Substitutions in a minibinder against a UPAR/Ly6 domain-containing protein

The target was a UPAR/Ly6 domain-containing protein from Endopterygota, possibly a single domain of it.

Target sequence: MPNFTKWHFALLVITCVSFGHALECYVCTDQEGNQDKCLNTIKTCEQGQDSCLTDIRWGSRPYWTQGAKKQFYVSKRCATKKECERSQRNSMSDCTYIWYLDWQCFSCCQGDRCNYYVIVSII

Starting binder sequence: DEERAIRRIRRLLNRTERLIEQGRKDEARRALMRAQKLIYKYKANPKVHPLAQRALDFMPELA

The two are predicted to dock like this:
């Protein structure tokens, strides 16, 4: 005779386990340079945000005098996979790696704090 | 194989660094671009991630 009570406990445990994990990402906004990689702040993402995004821009500020030195500007945040695909698609021709041109690249990943590294995708 | 590619990436980054120290920036830019092409090809390997970061750190010096 199967123990009906044991099956009820097993079902409850299974449903509880799926309950509460929200994605965590590193976050920062327009950090100048890339030496510290924007690792100071971690955010628990909102419901529906299933990706970590890194936005890296290479260029100079628009208010600087001619000949201003180029540098990185790094942002990291929570995002959706749809946002990631759109951002990468829209910036595909601008993500060149060419040191004398301004450019911008987006990198996305899935998994807690997966945007630890800034990885520039070429094409 | 991937381990050979990782060793080659490190050698190119080490060469990039030495060329910057010697003031030979055009040669450093070429070595860096070669390293970045290999980094992209093998970017799924986690051992490449710190190398990718090191490669980006050279960009401000070569601007």
């Amino acid at each position: 005779m199967p123990n009906f009570t044991k099956w009820h406990f097993a079902l409850l445990v299974i449903t509880c386990v799926s309950f509460g994990h929200a994605l965590e990402c590193y976050v920062c906004t327009d950090q100048e340079g890339n030496q510290d990689k924007c690792l100071n702040t971690i955010k628990t993402c909102e419901q529906g945000q299933d990706s970590c995004l890194t936005d890296i821009r290479w260029g100079s500020r628009p208010y600087w005098t001619q000949g201003a030195k180029k540098q990185f500007y790094v942002s990291k945040r929570c995002a959706t996979k749809k946002e990631c695909e759109r951002s990468q698609r829209n910036s595909m021709s601008d993500c060149t790696y060419i040191w004398y041109l301004d450019w911008q690249c987006f990198s996305c990943c899935q998994g807690d704090r997966c945007n630890y590294y800034v990885i520039v995708s070429i094409i | 194989d991937e381990e050979r590619a990782i060793r080659r990436i490190r050698r190119l980054l080490n060469r990039t660094e030495r060329l910057i120290e010697q003031g030979r920036k055009d040669e450093a830019r070429r070595a860096l671009m070669r390293a970045q092409k290999l980094i992209y090809k093998y970017k799924a390997n986690p051992k490449v991630h710190p190398l990718a970061q090191r490669a980006l750190d050279f960009m401000p010096e070569l601007a």

All structures were modeled, and every effect on binding is a prediction rather than a measurement.

The complex formed by the target and the binder bearing Asp57→Tyr was predicted to be looser than with the parent, here the starting design. Asp57, in the binder's third helix, had only grazed target Asn34. Tyrosine could not be placed reliably, so the contacts offered no explanation, although it removed a negative charge and added bulk.

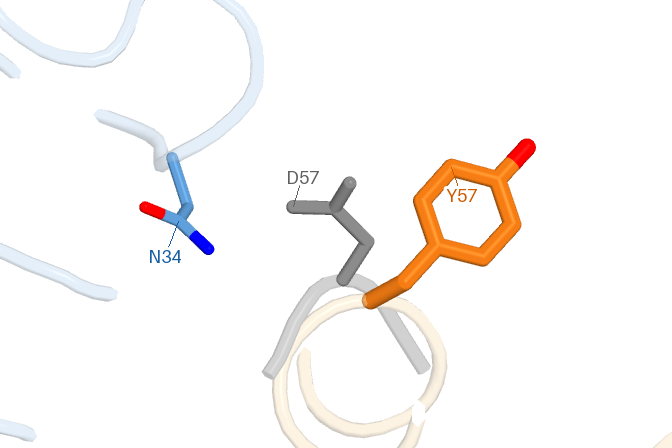
Asp57→Tyr near target Asn34, with the old side chain in gray, the new one in orange and target residues in blue. The close-ups each come from a single predicted structure, whose polar contacts are dashed; the description keeps to bonds found in a majority of the models.

Met59→Ser was examined next and diminished predicted binding. In the third helix, methionine had rested against target Trp58, Phe72, Trp99 and Trp103. The new binding geometry was uncertain, but a short, polar serine probably left this aromatic cluster poorly covered.

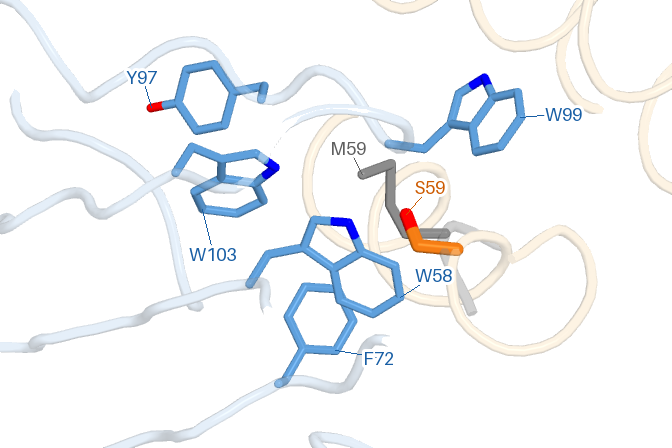
Met59→Ser with target Trp58, Phe72, Tyr97, Trp99 and Trp103.

Following Pro60→Asn, the complex was computed to be less stable. The proline, late in the third helix, had lain against target Trp58 and Phe72. No dependable model emerged, though a polar amide may suit those rings less well than proline's compact, nonpolar ring.

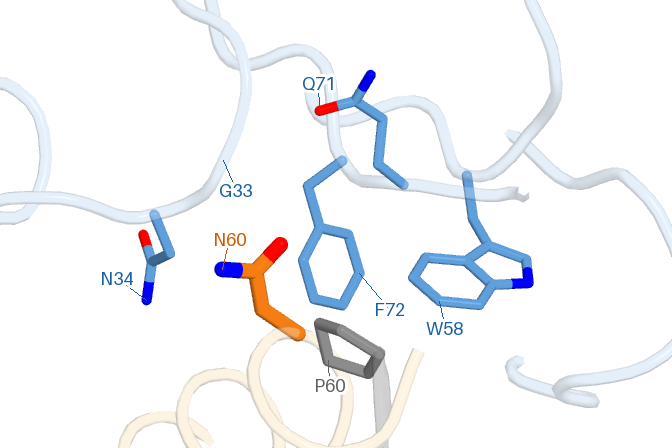
Pro60→Asn with target Asn34, Trp58, Gln71 and Phe72.

The Gln53→Tyr design was expected to associate less readily than the parent. From the third helix, glutamine had contacted target Lys37 and Val118 and hydrogen-bonded to the Val118 backbone. Tyrosine's placement was unresolved, but a rigid ring would plausibly struggle to reproduce that bond.

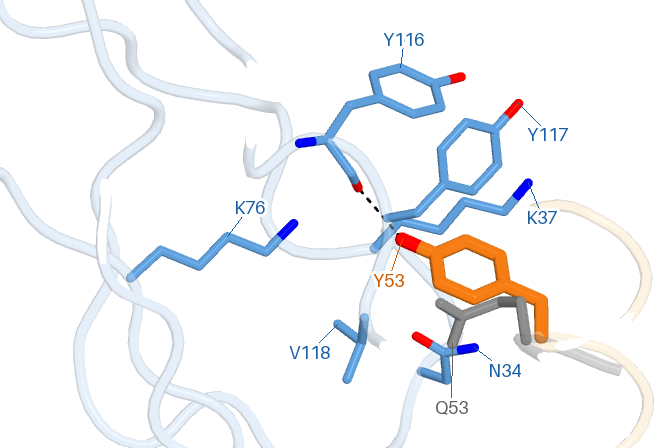
Gln53→Tyr with target Asn34, Lys37, Tyr117 and Val118.

Leu56→Tyr left the binder about as potent as the parent in the prediction, and leucine was kept. This third-helix residue had nestled against target Phe72, Tyr97, Val118 and Val120. The design lacked a trustworthy pose, so it was weak evidence that this hydrophobic patch could accommodate a ring.

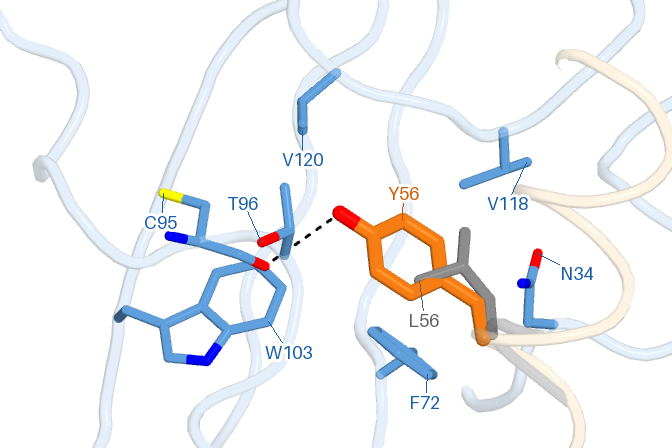
Leu56→Tyr with target Phe72, Trp103, Val118 and Val120.

Pro60→Phe weakened predicted binding, and the model did not establish what replaced proline's contacts with target Trp58 and Phe72. Since both polar asparagine and hydrophobic phenylalanine fared worse, proline's compact shape or its constraint on the backbone may have mattered more than hydrophobicity alone.

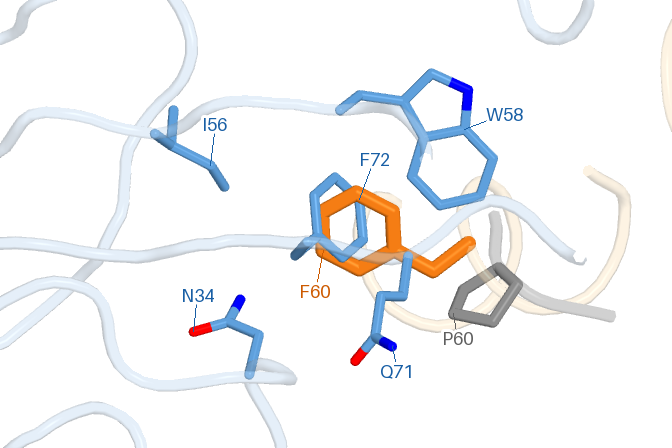
Pro60→Phe laid onto the parent's pose, with target Ile56, Trp58 and Phe72.

The complex with the binder bearing Gln53→Asn was predicted to be tighter than with the parent. Asparagine kept the hydrogen bond to the target's Val118 backbone, added one to the Ile119 backbone, and lay against Tyr117 in place of Lys37 and Val118. Shortening the side chain by a methylene apparently positioned the amide better along this target loop. This design became the parent.

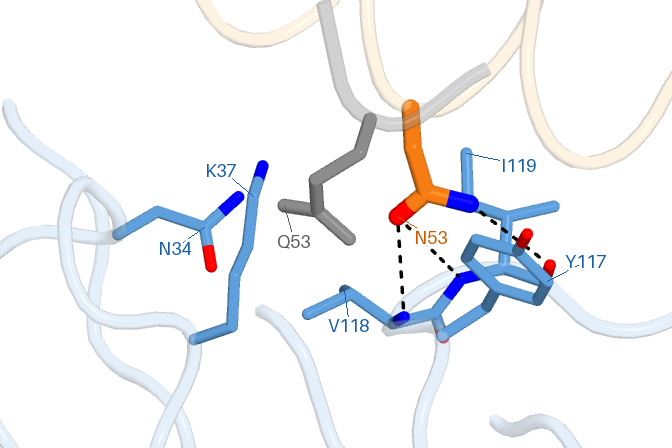
Gln53→Asn with target Lys37, Tyr117, Val118 and Ile119.

Met33→Lys was then examined and reduced computed binding. Methionine, in the binder's second helix, had leaned on target Trp99. Lysine's position could not be determined with confidence, but its charged tip may have been a poorer partner for the indole than a nonpolar thioether.

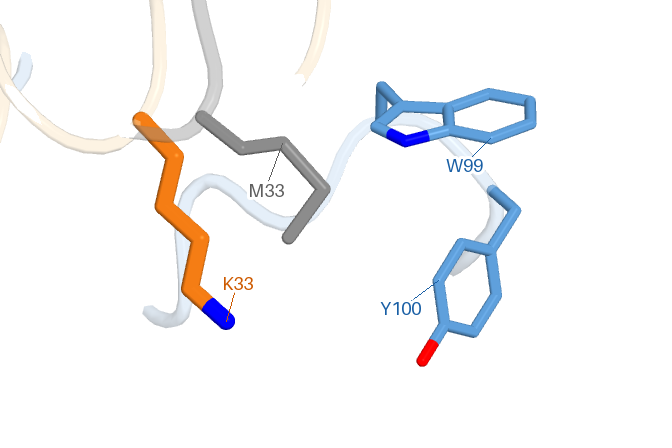
Met33→Lys with target Trp99 and Tyr100.

After Leu62→Phe, the modeled complex was less stable. Leucine, at the end of the third helix, had scarcely reached target Trp99, whereas phenylalanine packed against it. However, binder Leu56 lost contact with target Ile119, suggesting that the local gain came at the expense of fit elsewhere.

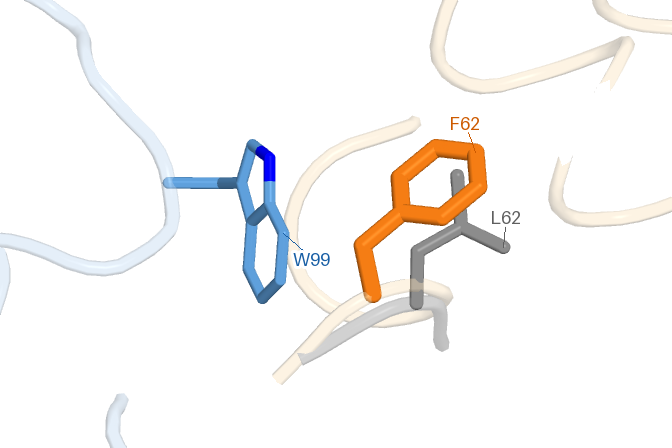
Leu62→Phe beside target Trp99.

The Asn53→Trp design was predicted to associate less readily than the parent. Asparagine had touched target Tyr117 and bonded to the backbone of Val118 and Ile119, while tryptophan yielded no reliable arrangement. Together with the tyrosine result, this suggested that the site suited a small amide better than a bulky aromatic group.

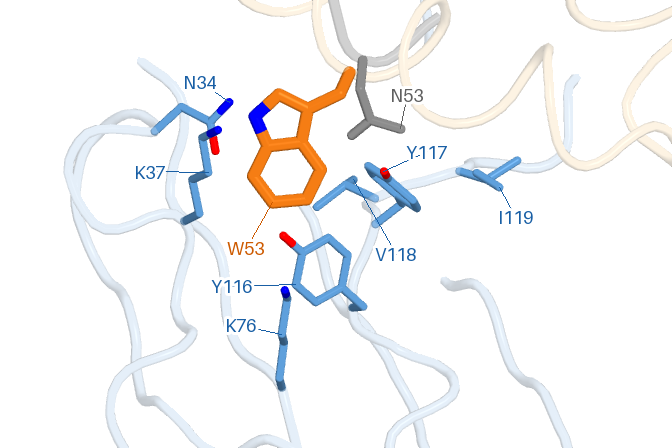
Asn53→Trp with target Lys37, Tyr117, Val118 and Ile119.

Lys43→Ser rendered the binder more potent in the prediction. Lys43, in the loop after the second helix, had hydrogen-bonded to target Ser121 in the starting model but made only marginal contact in the parent. Serine formed a hydrogen bond to Ser121, perhaps at a lower cost in ordering than a long, flexible lysine. The substitution was carried forward alongside Asn53.

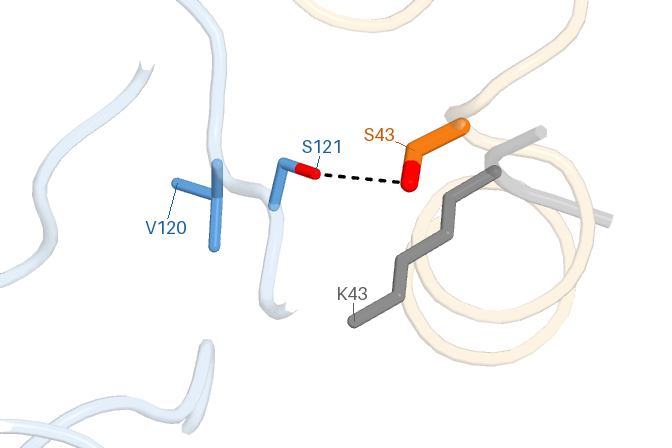
Lys43→Ser with target Val120 and Ser121.

His49→Met weakened modeled binding. Both side chains, early in the third helix, contacted target Tyr117 and Ile119, so the local contacts did not account for the difference. Farther away, binder Met33 parted from target Trp99, which may have reflected a shift in how the binder sat.

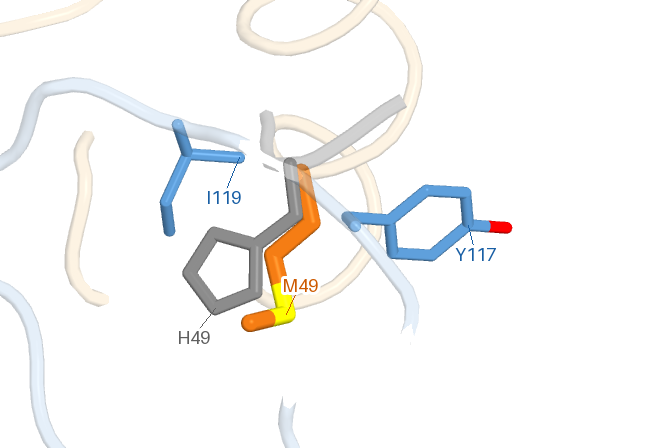
His49→Met with target Tyr117 and Ile119.

The complex with the binder bearing Ala63→Leu was predicted to be far looser than with the parent. The terminal alanine had touched target Trp58, and leucine kept that contact while also reaching Lys70. Yet binder Met33 lost target Trp99, and binder Asn53 lost a backbone hydrogen bond to target Lys37. Extra bulk at the terminus may have displaced the binder from these distant partners.

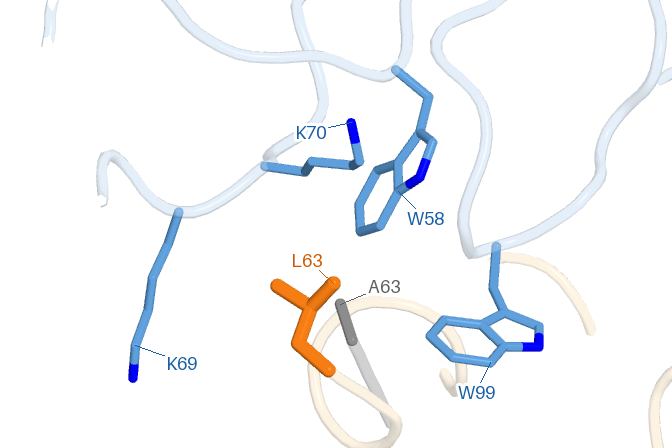
Ala63→Leu with target Trp58, Lys69, Lys70 and Trp99.

When His49→Leu was examined, predicted binding was diminished. Leucine touched target Ile122 instead of histidine's partners, Tyr117 and Ile119. As methionine had also fared worse despite keeping those partners, the flat, polar imidazole seemed to offer something that neither nonpolar chain supplied.

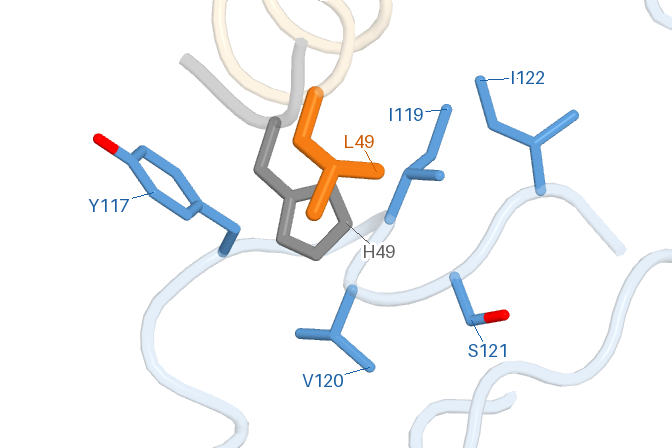
His49→Leu with target Tyr117, Ile119 and Ile122.

Following Gln36→Arg, the complex was computed to be much less stable. Glutamine, in the second helix, had rested on target Tyr97. Arginine did too, and also contacted Thr96 and hydrogen-bonded to its backbone. Binder Leu56 and Met59 gained contact with target Tyr97, and binder Asp57 bonded to target Asn34. Conversely, binder Tyr40, His49 and Ala52 separated from target Tyr97, Tyr117 and Ile119, respectively. The long, charged side chain apparently rearranged the interface, and the new contacts did not make up for the lost packing.

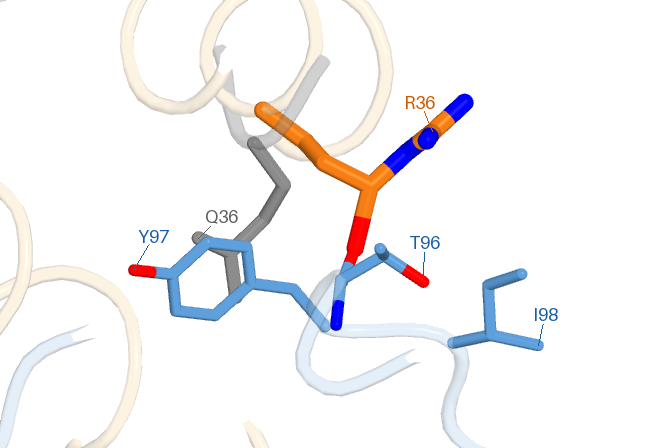
Gln36→Arg with target Thr96, Tyr97 and Ile98.

The Gln36→Met design was expected to associate about as readily as the parent. Methionine lay against target Tyr97 just as glutamine had, suggesting that an uncharged chain of similar length sufficed and that the amide was dispensable. Glutamine was retained.

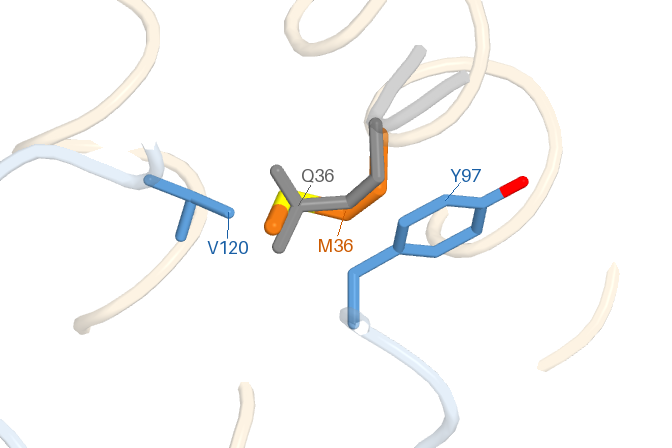
Gln36→Met with target Tyr97 and Val120.

Met59→Tyr made the binder more potent than the parent in the prediction. Tyrosine preserved the contacts with target Trp58, Phe72, Trp99 and Trp103, and additionally packed against Tyr97 and hydrogen-bonded to its backbone. Binder Met33 also gained contact with target Tyr97 and Ile98. The ring probably filled the aromatic cluster more fully while the hydroxyl anchored it to the main chain. This design, which also carried Ser43 and Asn53, became the parent.

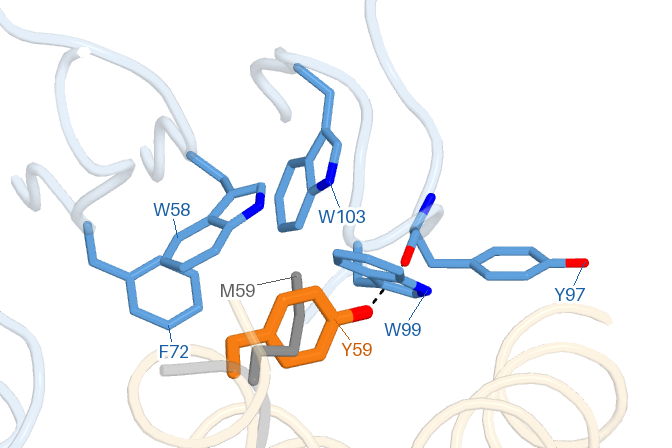
Met59→Tyr with target Trp58, Phe72, Tyr97, Trp99 and Trp103.

Lys37→Arg, in the binder's second helix, had no appreciable effect on predicted binding. Both side chains merely brushed target Tyr97, consistent with a peripheral position where one positive residue could stand in for another. Lysine was kept.

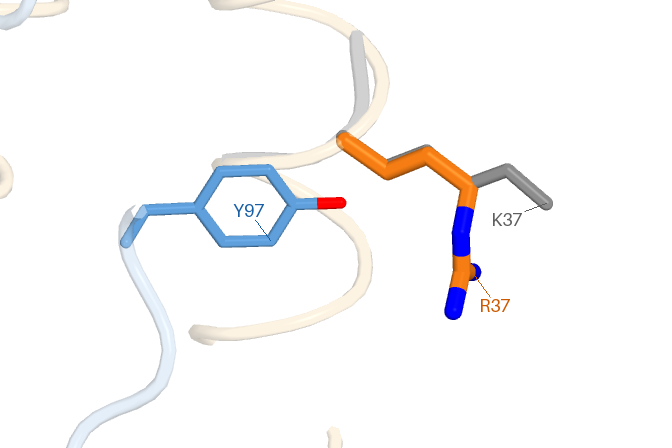
Binder Lys37→Arg near target Tyr97.

The complex with the binder bearing Tyr59→Ile was predicted to be far looser than with the parent. Isoleucine still touched target Trp58, Phe72 and Trp99, but lost Trp103, Tyr97 and the backbone hydrogen bond. Binder Met33 also withdrew from target Tyr97 and Ile98, although binder Pro60 gained contact with target Trp58. A shorter, branched chain apparently could not span the cluster, despite being hydrophobic.

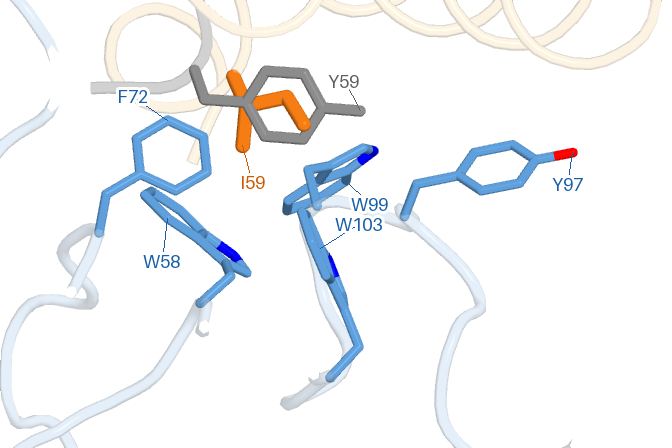
Tyr59→Ile with target Trp58, Phe72, Tyr97, Trp99 and Trp103.

The best design overall combined Lys43→Ser/Gln53→Asn/Met59→Tyr. It was predicted to bind far better than the starting design, and its interface was modeled with confidence.

Final binder sequence: DEERAIRRIRRLLNRTERLIEQGRKDEARRALMRAQKLIYKYSANPKVHPLANRALDFYPELA

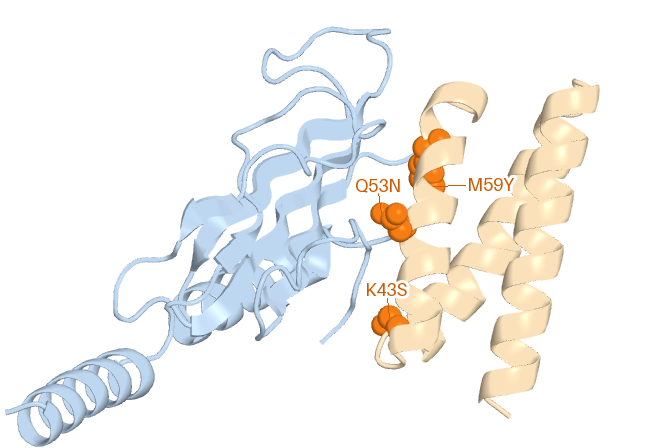
The whole final complex, with the target in pale blue, the binder in pale orange and the Lys43→Ser/Gln53→Asn/Met59→Tyr side chains as orange spheres.

Taken together, the predictions favored a binder that covered the target's aromatic cluster of Trp58, Phe72, Tyr97, Trp99 and Trp103. Binder position 59 was best served by tyrosine, which combined a broad ring with a hydrogen bond to the target backbone. Around it, the models favored nonpolar methionine at 33, proline at 60, a small alanine at 63 and an uncharged, medium-length chain at 36. Binder Leu56 linked the cluster to target Val118, Ile119 and Val120, while binder Arg29 and Tyr40 rested on target Trp99 and Tyr97, respectively, though neither was varied.

Along the target loop from Tyr117 to Ile122, the predictions favored histidine at binder position 49 and a short amide at 53 that could bond to the backbone. Serine was preferred to lysine at 43, although its bond to target Ser121 was not evident in the final model. Aspartate was preferred to tyrosine at 57 and ultimately formed a salt bridge with target Lys37.

The predictions disfavored aromatic rings at binder positions 53, 57, 60 and 62, extra bulk at 63, a positive charge at 33 or 36, nonpolar chains at 49, and short side chains at 59. Larger residues that won a local contact while costing contacts elsewhere, as at 36, 62 and 63, were predicted to weaken binding.